# Mutating a minibinder against acyl-coenzyme A thioesterase 13

A helical glycine, leaving a bare patch where a side chain would otherwise stand, was the most distinctive residue of this site on the target, acyl-coenzyme A thioesterase 13 from Acereae. All structures and binding effects below were computed, and none was tested experimentally.

Target sequence: MEEGCVQKSVRWLQGLTLGMIGHELEALTHAGLQIVEAREGFIRCNFIVPSYLLDEDGNWNVGAMATLIDSVGGAATHSFSGHVKTSVDFNISFYSTAKIQEEVEIEAKVVGNRGKLTSVQIELRRRENGEVIALGKEWMVSTNISSSQMMRRPSTRD

Starting 69-residue binder: MQLHIRYFIYEDDDGDMKLIMIVTIKDDDDDDDEKKKKKKKSLFPFLLFLLYKAVRQYKKVKNVTIIIN

Predicted starting complex, target first:
């Protein structure tokens, strides 16, 4: 049977979670991630905050949160496009925190696709009460960009 | 707290691909300087990792710059 885009994305994200592909930091930040729903352009996961991802104040490290949000957003894009894309713009607003053993839900959805850009929205919620912990927005592109398609060098001369 | 990361990739005069990652961090109004320092210190390893992920996606990147505002 031929594997579809959704199945490829799920295998890719599970591979990151299990440390079978990617970097050790991805394995560490994603360990225990459960994909509970996957559709074209949509990924929903559950996650329980482990002790080794806490900051000095006992809160889920915002960098670890950002890393996980980025991966789940990438999975949503992958399930839509059939291939891995990379972020060119990543914006996260953090409204709250989570503590050890709290269960959270991460939902990523493709909300736009114009030319080379895919727009993804990611919502991180506390499962107990539905409170939004963080909102992410990502714009992603394919990595086989030709030189004519590259972004211009940053400049202050204009 | 708001975290905004922008990536710029371009080709320099020698034909080498360069990547610039610009990170803007907007702290809460009621955070003091010590709390802001702790947040930046704990975040920095993950910012380097996000930069690594971007470099990993582009095969020919020779130079990288990170700017944290």
């Amino acid at each position: 049977m031929e594997e579809g885009c959704v199945q490829k994305s799920v295998r890719w994200l599970q591979g990151l979670t299990l440390g079978m592909i990617g970097h050790e930091l991805e394995a560490l930040t994603h360990a225990g991630l459960q994909i509970v729903e996957a559709r074209e352009g949509f990924i929903r996961c559950n996650f329980i905050v482990p002790s080794y991802l806490l900051d000095e104040d006992g809160n889920w490290n915002v960098g670890a949160m950002a890393t996980l949000i980025d991966s789940v957003g990438g999975a949503a894009t992958h399930s839509f496009s059939g291939h891995v894309k990379t972020s060119v713009d990543f914006n996260i607003s953090f409204y709250s925190t989570a503590k050890i053993q709290e269960e959270v839900e991460i939902e990523a959805k493709v909300v736009g696709n114009r030319g080379k850009l895919t727009s993804v929205q990611i919502e991180l919620r506390r499962r107990e009460n539905g409170e939004v912990i963080a909102l992410g927005k990502e714009w992603m592109v394919s990595t086989n960009i030709s030189s004519s398609q590259m972004m211009r060098r940053p400049s202050t001369r204009d | 707290m708001q975290l905004h990361i922008r990536y710029f990739i371009y080709e320099d005069d020698d034909g080498d691909m360069k990547l610039i990652m610009i990170v803007t961090i907007k702290d809460d109004d009621d955070d003091d300087d010590e709390k802001k320092k702790k947040k930046k210190k704990s975040l920095f390893p993950f910012l380097l990792f996000l930069l690594y992920k971007a470099v990993r996606q582009y095969k020919k990147v020779k130079n990288v710059t990170i700017i944290i505002n």

Each variant mutated the baseline, meaning the best binder so far.

## Variant 1: Phe46Ile

Once Phe46Ile was made, the binder was predicted to bind more loosely. The phenylalanine on the binder's helix had covered target Gly63 along with Leu25, Thr29, Asn61 and Ala64. Isoleucine reached only Val62 and Gly63, suggesting that a short, branched side chain could not replace the broad ring.

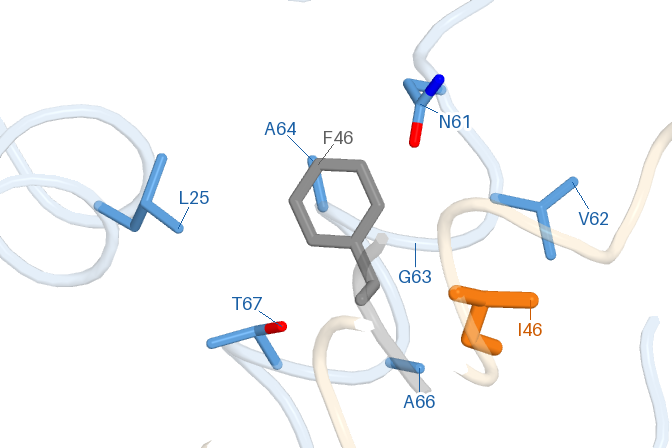
Phe46Ile, with the old side chain gray, the new one orange, and target residues including Val62 and Gly63 blue. Throughout, dashed lines are the polar contacts of just the one model drawn; the text counts only contacts that most of the models share.

## Variant 2: Ala54Gln

Predicted affinity after Ala54Gln improved. Alanine at this helix position had made no lasting contact, whereas glutamine hydrogen-bonded to target Thr86 and the backbone of Ser87. Its length and amide group probably let it reach polar partners on the target's strand. Gln54 joined the baseline.

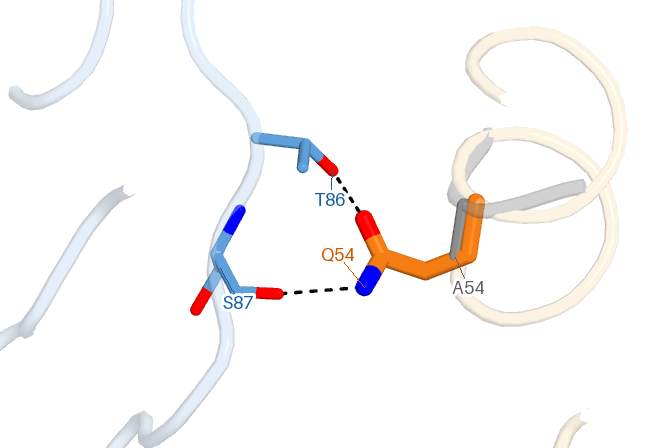
Ala54Gln beside target Thr86 and Ser87.

## Variant 3: Gln2Leu

For Gln2Leu, the computed consequence was worse binding. This first-strand residue traded a hydrogen bond to target Asn91 for a backbone bond to Phe94 and contact with Tyr95 and Ser96. Binder Met1 lost target Val62 and Phe94, while binder Leu3 and His4 made new contacts, so the strand had apparently slipped into a poorer alignment.

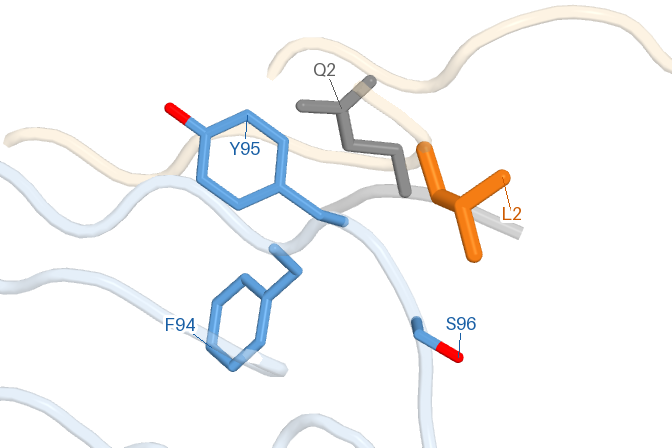
Gln2Leu near target Phe94, Tyr95 and Ser96, with the old binder overlaid on the new pose.

## Variant 4: Phe46Ser

The model suggested that Phe46Ser left affinity far lower than before. Serine touched target Gly63 and hydrogen-bonded to its backbone, but gave up Leu25, Thr29, Asn61 and Ala64. The polar bond seemed poor compensation for the surface the ring had buried.

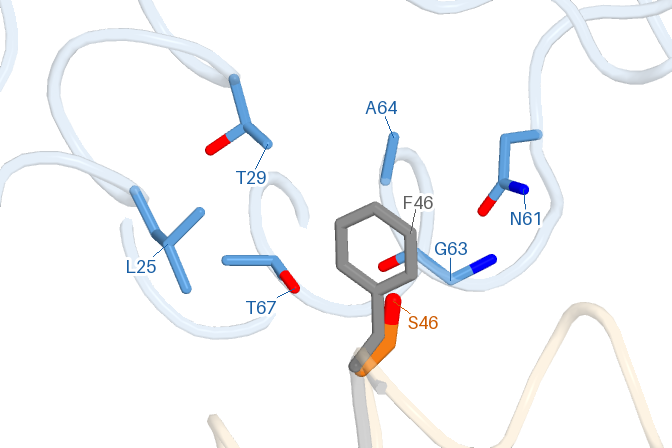
Phe46Ser among target Leu25, Asn61, Gly63 and Ala64.

## Variant 5: Gln54Lys and Tyr58Phe

Introducing Gln54Lys and Tyr58Phe into the helix left predicted binding about the same. Lysine, also a long hydrogen-bond donor, still bonded to target Thr86 and Ser87. The ring at binder position 58 stayed against Thr86 and exchanged Met150 for Thr143. Similar chemistry may explain the tie, and neither mutation was kept.

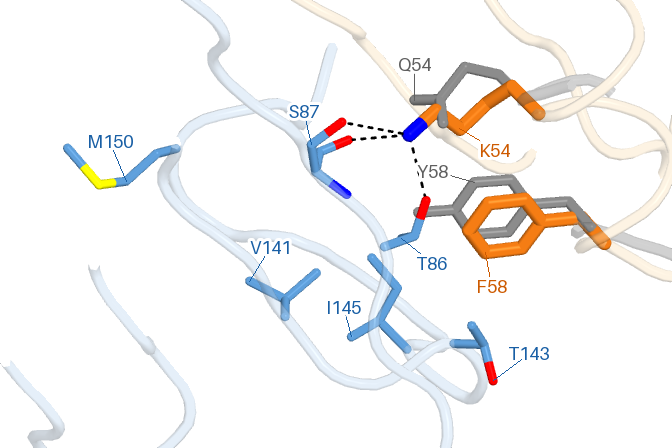
Gln54Lys and Tyr58Phe near target Thr86, Ser87, Thr143 and Met150.

## Variant 6: Phe46Ile with Gln54 present

There was reason to expect much weaker binding from Phe46Ile on this baseline. Of the ring's target partners, isoleucine retained only Gly63, and binder Leu50 also lost target Asp70. That wider loss may explain why the penalty was larger than in variant 1.

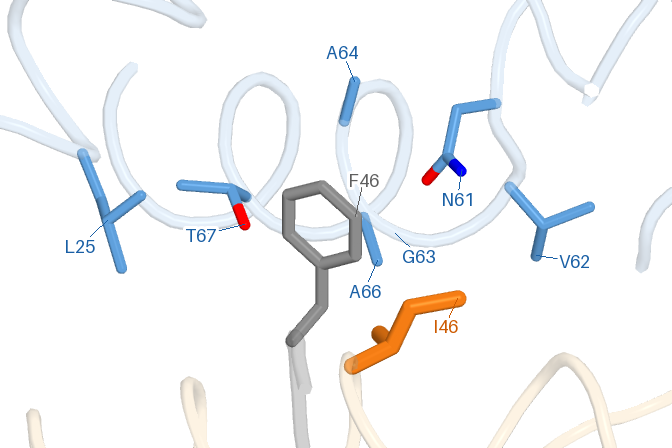
Phe46Ile among target Leu25, Asn61, Gly63 and Ala64.

## Variant 7: Ile22Phe

With Ile22Phe in place, the binder was predicted to bind much as before. Neither side chain at this second-strand position consistently reached the target, so the added bulk apparently had nothing to grip. The baseline kept Ile22.

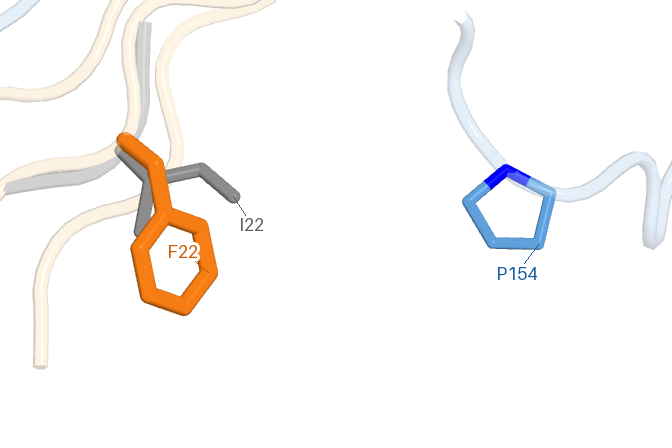
Ile22Phe shown with target Pro154.

## Variant 8: Leu3Ile

Modelled affinity after Leu3Ile was essentially unchanged. Both isomers lay against target Phe94 and kept the first strand's backbone hydrogen bond to target Ile92. Either nonpolar shape seemed adequate, and Leu3 stayed.

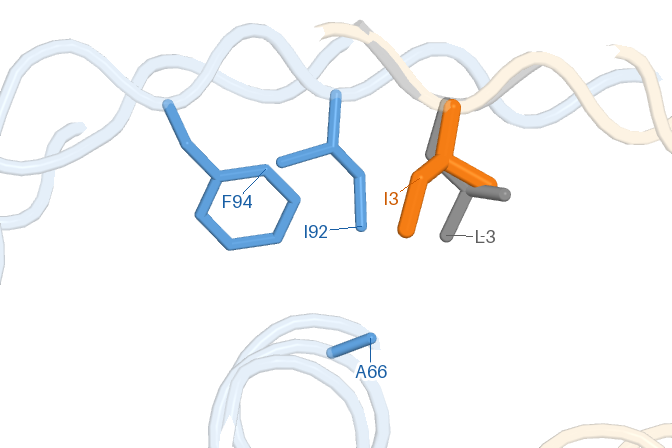
Leu3Ile beside target Ala66, Ile92 and Phe94.

## Variant 9: Phe49Asp

As for Phe49Asp, predicted binding held. Aspartate on the helix kept target Leu25 and Glu26, lost His23 and Thr67, and put its negative charge near that of Glu26. Binder Lys53 gained contact with Glu26, but the contacts did not really explain this tolerance. The mutation was not kept.

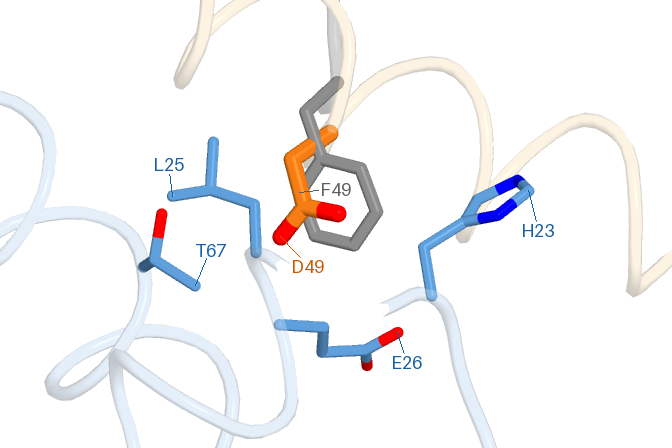
Phe49Asp among target His23, Leu25, Glu26 and Thr67.

## Variant 10: Lys38Tyr and Lys53Tyr

The model put affinity far lower after Lys38Tyr and Lys53Tyr. These helix lysines had formed salt bridges with target Asp57 and Asp70, respectively. Tyr38 instead hydrogen-bonded to the backbone of target Glu56, and Tyr53 rested against target Trp12. Binder Arg56 also lost its bridge to target Glu26. Lost charge pairing on an acidic surface was the likely cause, though neither mutation was tested alone.

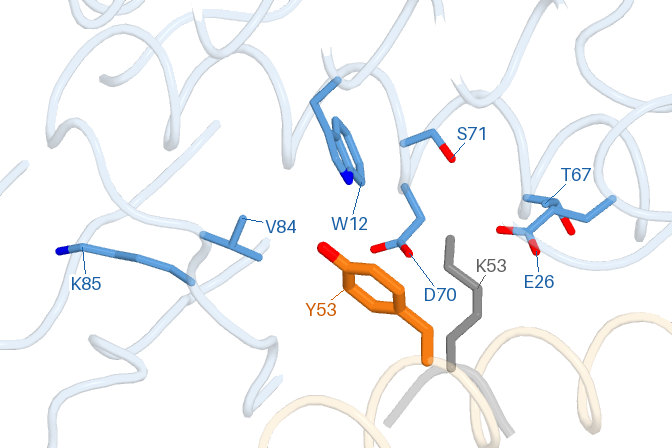
Lys53Tyr with target Trp12, Glu26 and Asp70.

## Variant 11: Glu11Asn and Phe49Leu

Introducing Glu11Asn and Phe49Leu raised predicted binding. On the first strand, Glu11 had only grazed target Met151, and asparagine found no regular partner. Leu49 kept the ring's contacts with target His23, Leu25, Glu26 and Thr67, while binder Lys53 settled against Glu26. Both mutations entered the baseline, although this comparison could not divide the credit.

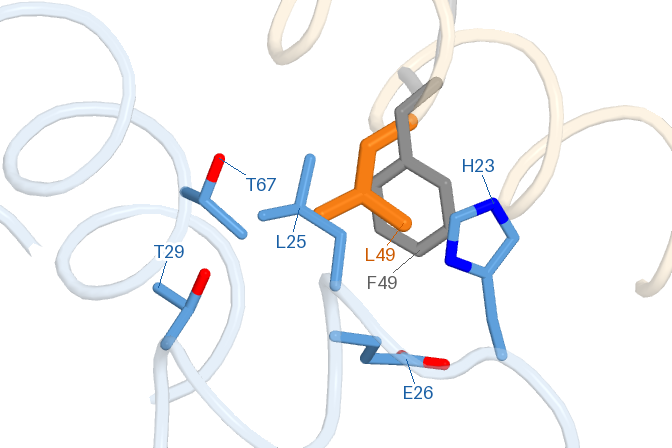
Phe49Leu among target His23, Leu25, Glu26 and Thr67.

## Variant 12: Leu49Phe

The reversal Leu49Phe was expected to make binding weaker. Phenylalanine touched the same target residues, but binder Lys53 lost its contact with target Glu26. Because Asn11 remained, this isolated a benefit from leucine, which stayed. It may simply have fitted better. The Lys53 contact was an incomplete explanation, since Asp49 had also allowed it without a gain.

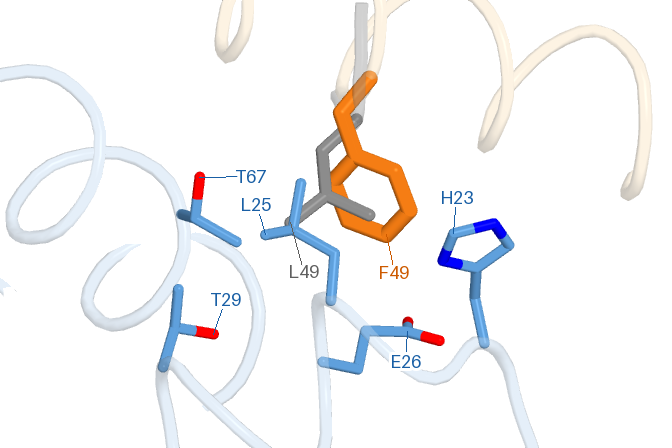
Leu49Phe beside target His23, Leu25, Glu26 and Thr67.

## Variant 13: Ile9Phe and Tyr10Phe

Once it carried Ile9Phe and Tyr10Phe, the binder was predicted to bind about as before. These first-strand positions had lacked stable contacts, but Phe9 now met target Thr86 and Ile145, and Phe10 met target Arg153. Binder Gln54, Gln57 and Tyr58 lost interactions with Thr86, perhaps cancelling the gain. Neither mutation was retained.

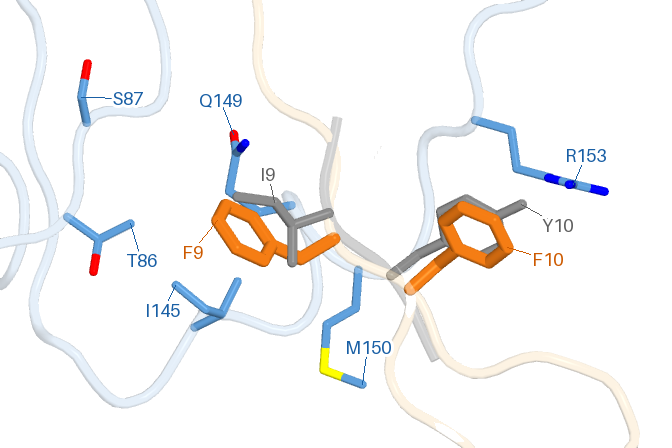
Ile9Phe and Tyr10Phe near target Thr86, Ile145 and Arg153.

## Variant 14: Met1Phe and Gln54Ala

Computed affinity after Met1Phe and Gln54Ala was reduced. At the strand's tip, Phe1 preserved methionine's contacts with target Val62 and Phe94. Ala54 lost the hydrogen bonds to target Thr86 and Ser87. Variant 2 made that loss the likelier cause, although an effect of Phe1 could not be excluded.

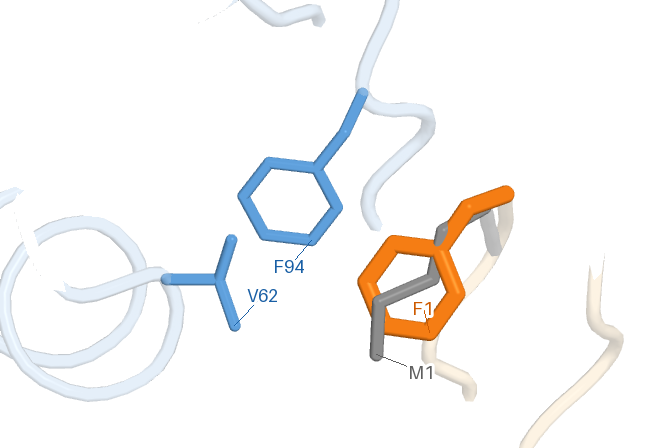
Met1Phe beside target Val62 and Phe94.

## Variant 15: Phe46Tyr

In the case of Phe46Tyr, modelled binding held. Tyrosine covered target Leu25, Asn61, Gly63 and Ala64 just as phenylalanine had. Set against isoleucine and serine, this suggested that the flat ring mattered and the hydroxyl added little. Phe46 stayed.

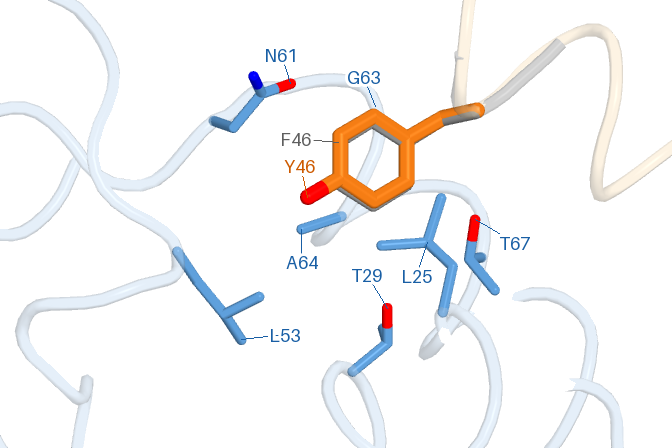
Phe46Tyr among target Leu25, Asn61, Gly63 and Ala64.

## Variant 16: Ile9Phe and Phe46Tyr

The model suggested that Ile9Phe with Phe46Tyr left affinity roughly where it was. Tyr46 again preserved the ring's contacts. Phe9 gained target Thr86 and Ile145 while binder Tyr58 lost Thr86, which looked like another even trade. The baseline did not change.

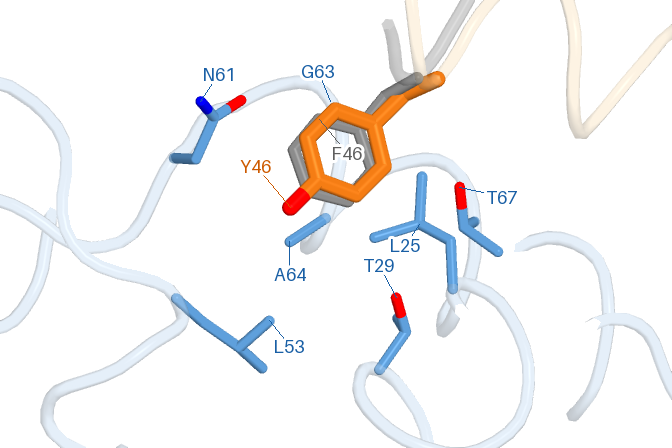
Phe46Tyr with target Leu25, Asn61, Gly63 and Ala64.

## The resulting design

The best design was variant 11, carrying Glu11Asn, Phe49Leu and Ala54Gln. It was predicted to bind far better than the starting binder, and its interface was modelled with confidence.

Final sequence: MQLHIRYFIYNDDDGDMKLIMIVTIKDDDDDDDEKKKKKKKSLFPFLLLLLYKQVRQYKKVKNVTIIIN

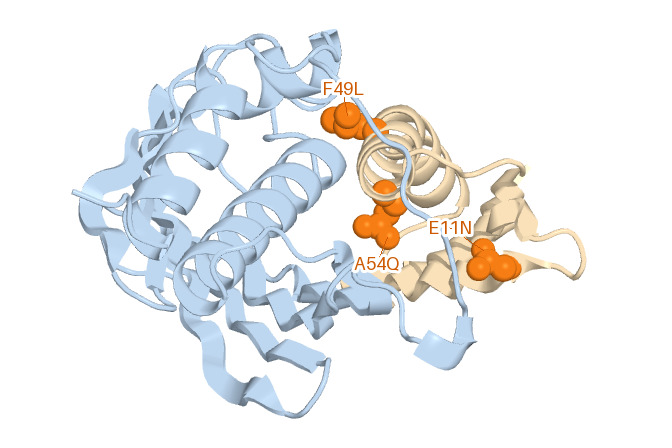
The final complex, with the target pale blue, the binder pale orange, and the side chains from Glu11Asn, Phe49Leu and Ala54Gln as orange spheres.

## What this target wanted from a binder

The predictions favored a strand whose residues 1, 3, 5 and 7 paired through their backbones with target Phe94, Ile92, Phe90 and Val88, with polar Gln2 preferred over leucine.

On the binder's helix, they favored an aromatic ring at 46 over target Gly63, leucine at 49 beside target Leu25, and a long hydrogen-bond donor at 54 for target Thr86 and Ser87. Positive Lys53 and Arg56 complemented target Asp70 and Glu26.

The changes to avoid were shrinking position 46, returning 54 to alanine, shifting the strand pairing, and replacing Lys38 and Lys53 together with tyrosine. Extra rings at binder positions 9 and 22 brought no predicted gain in the variants tried.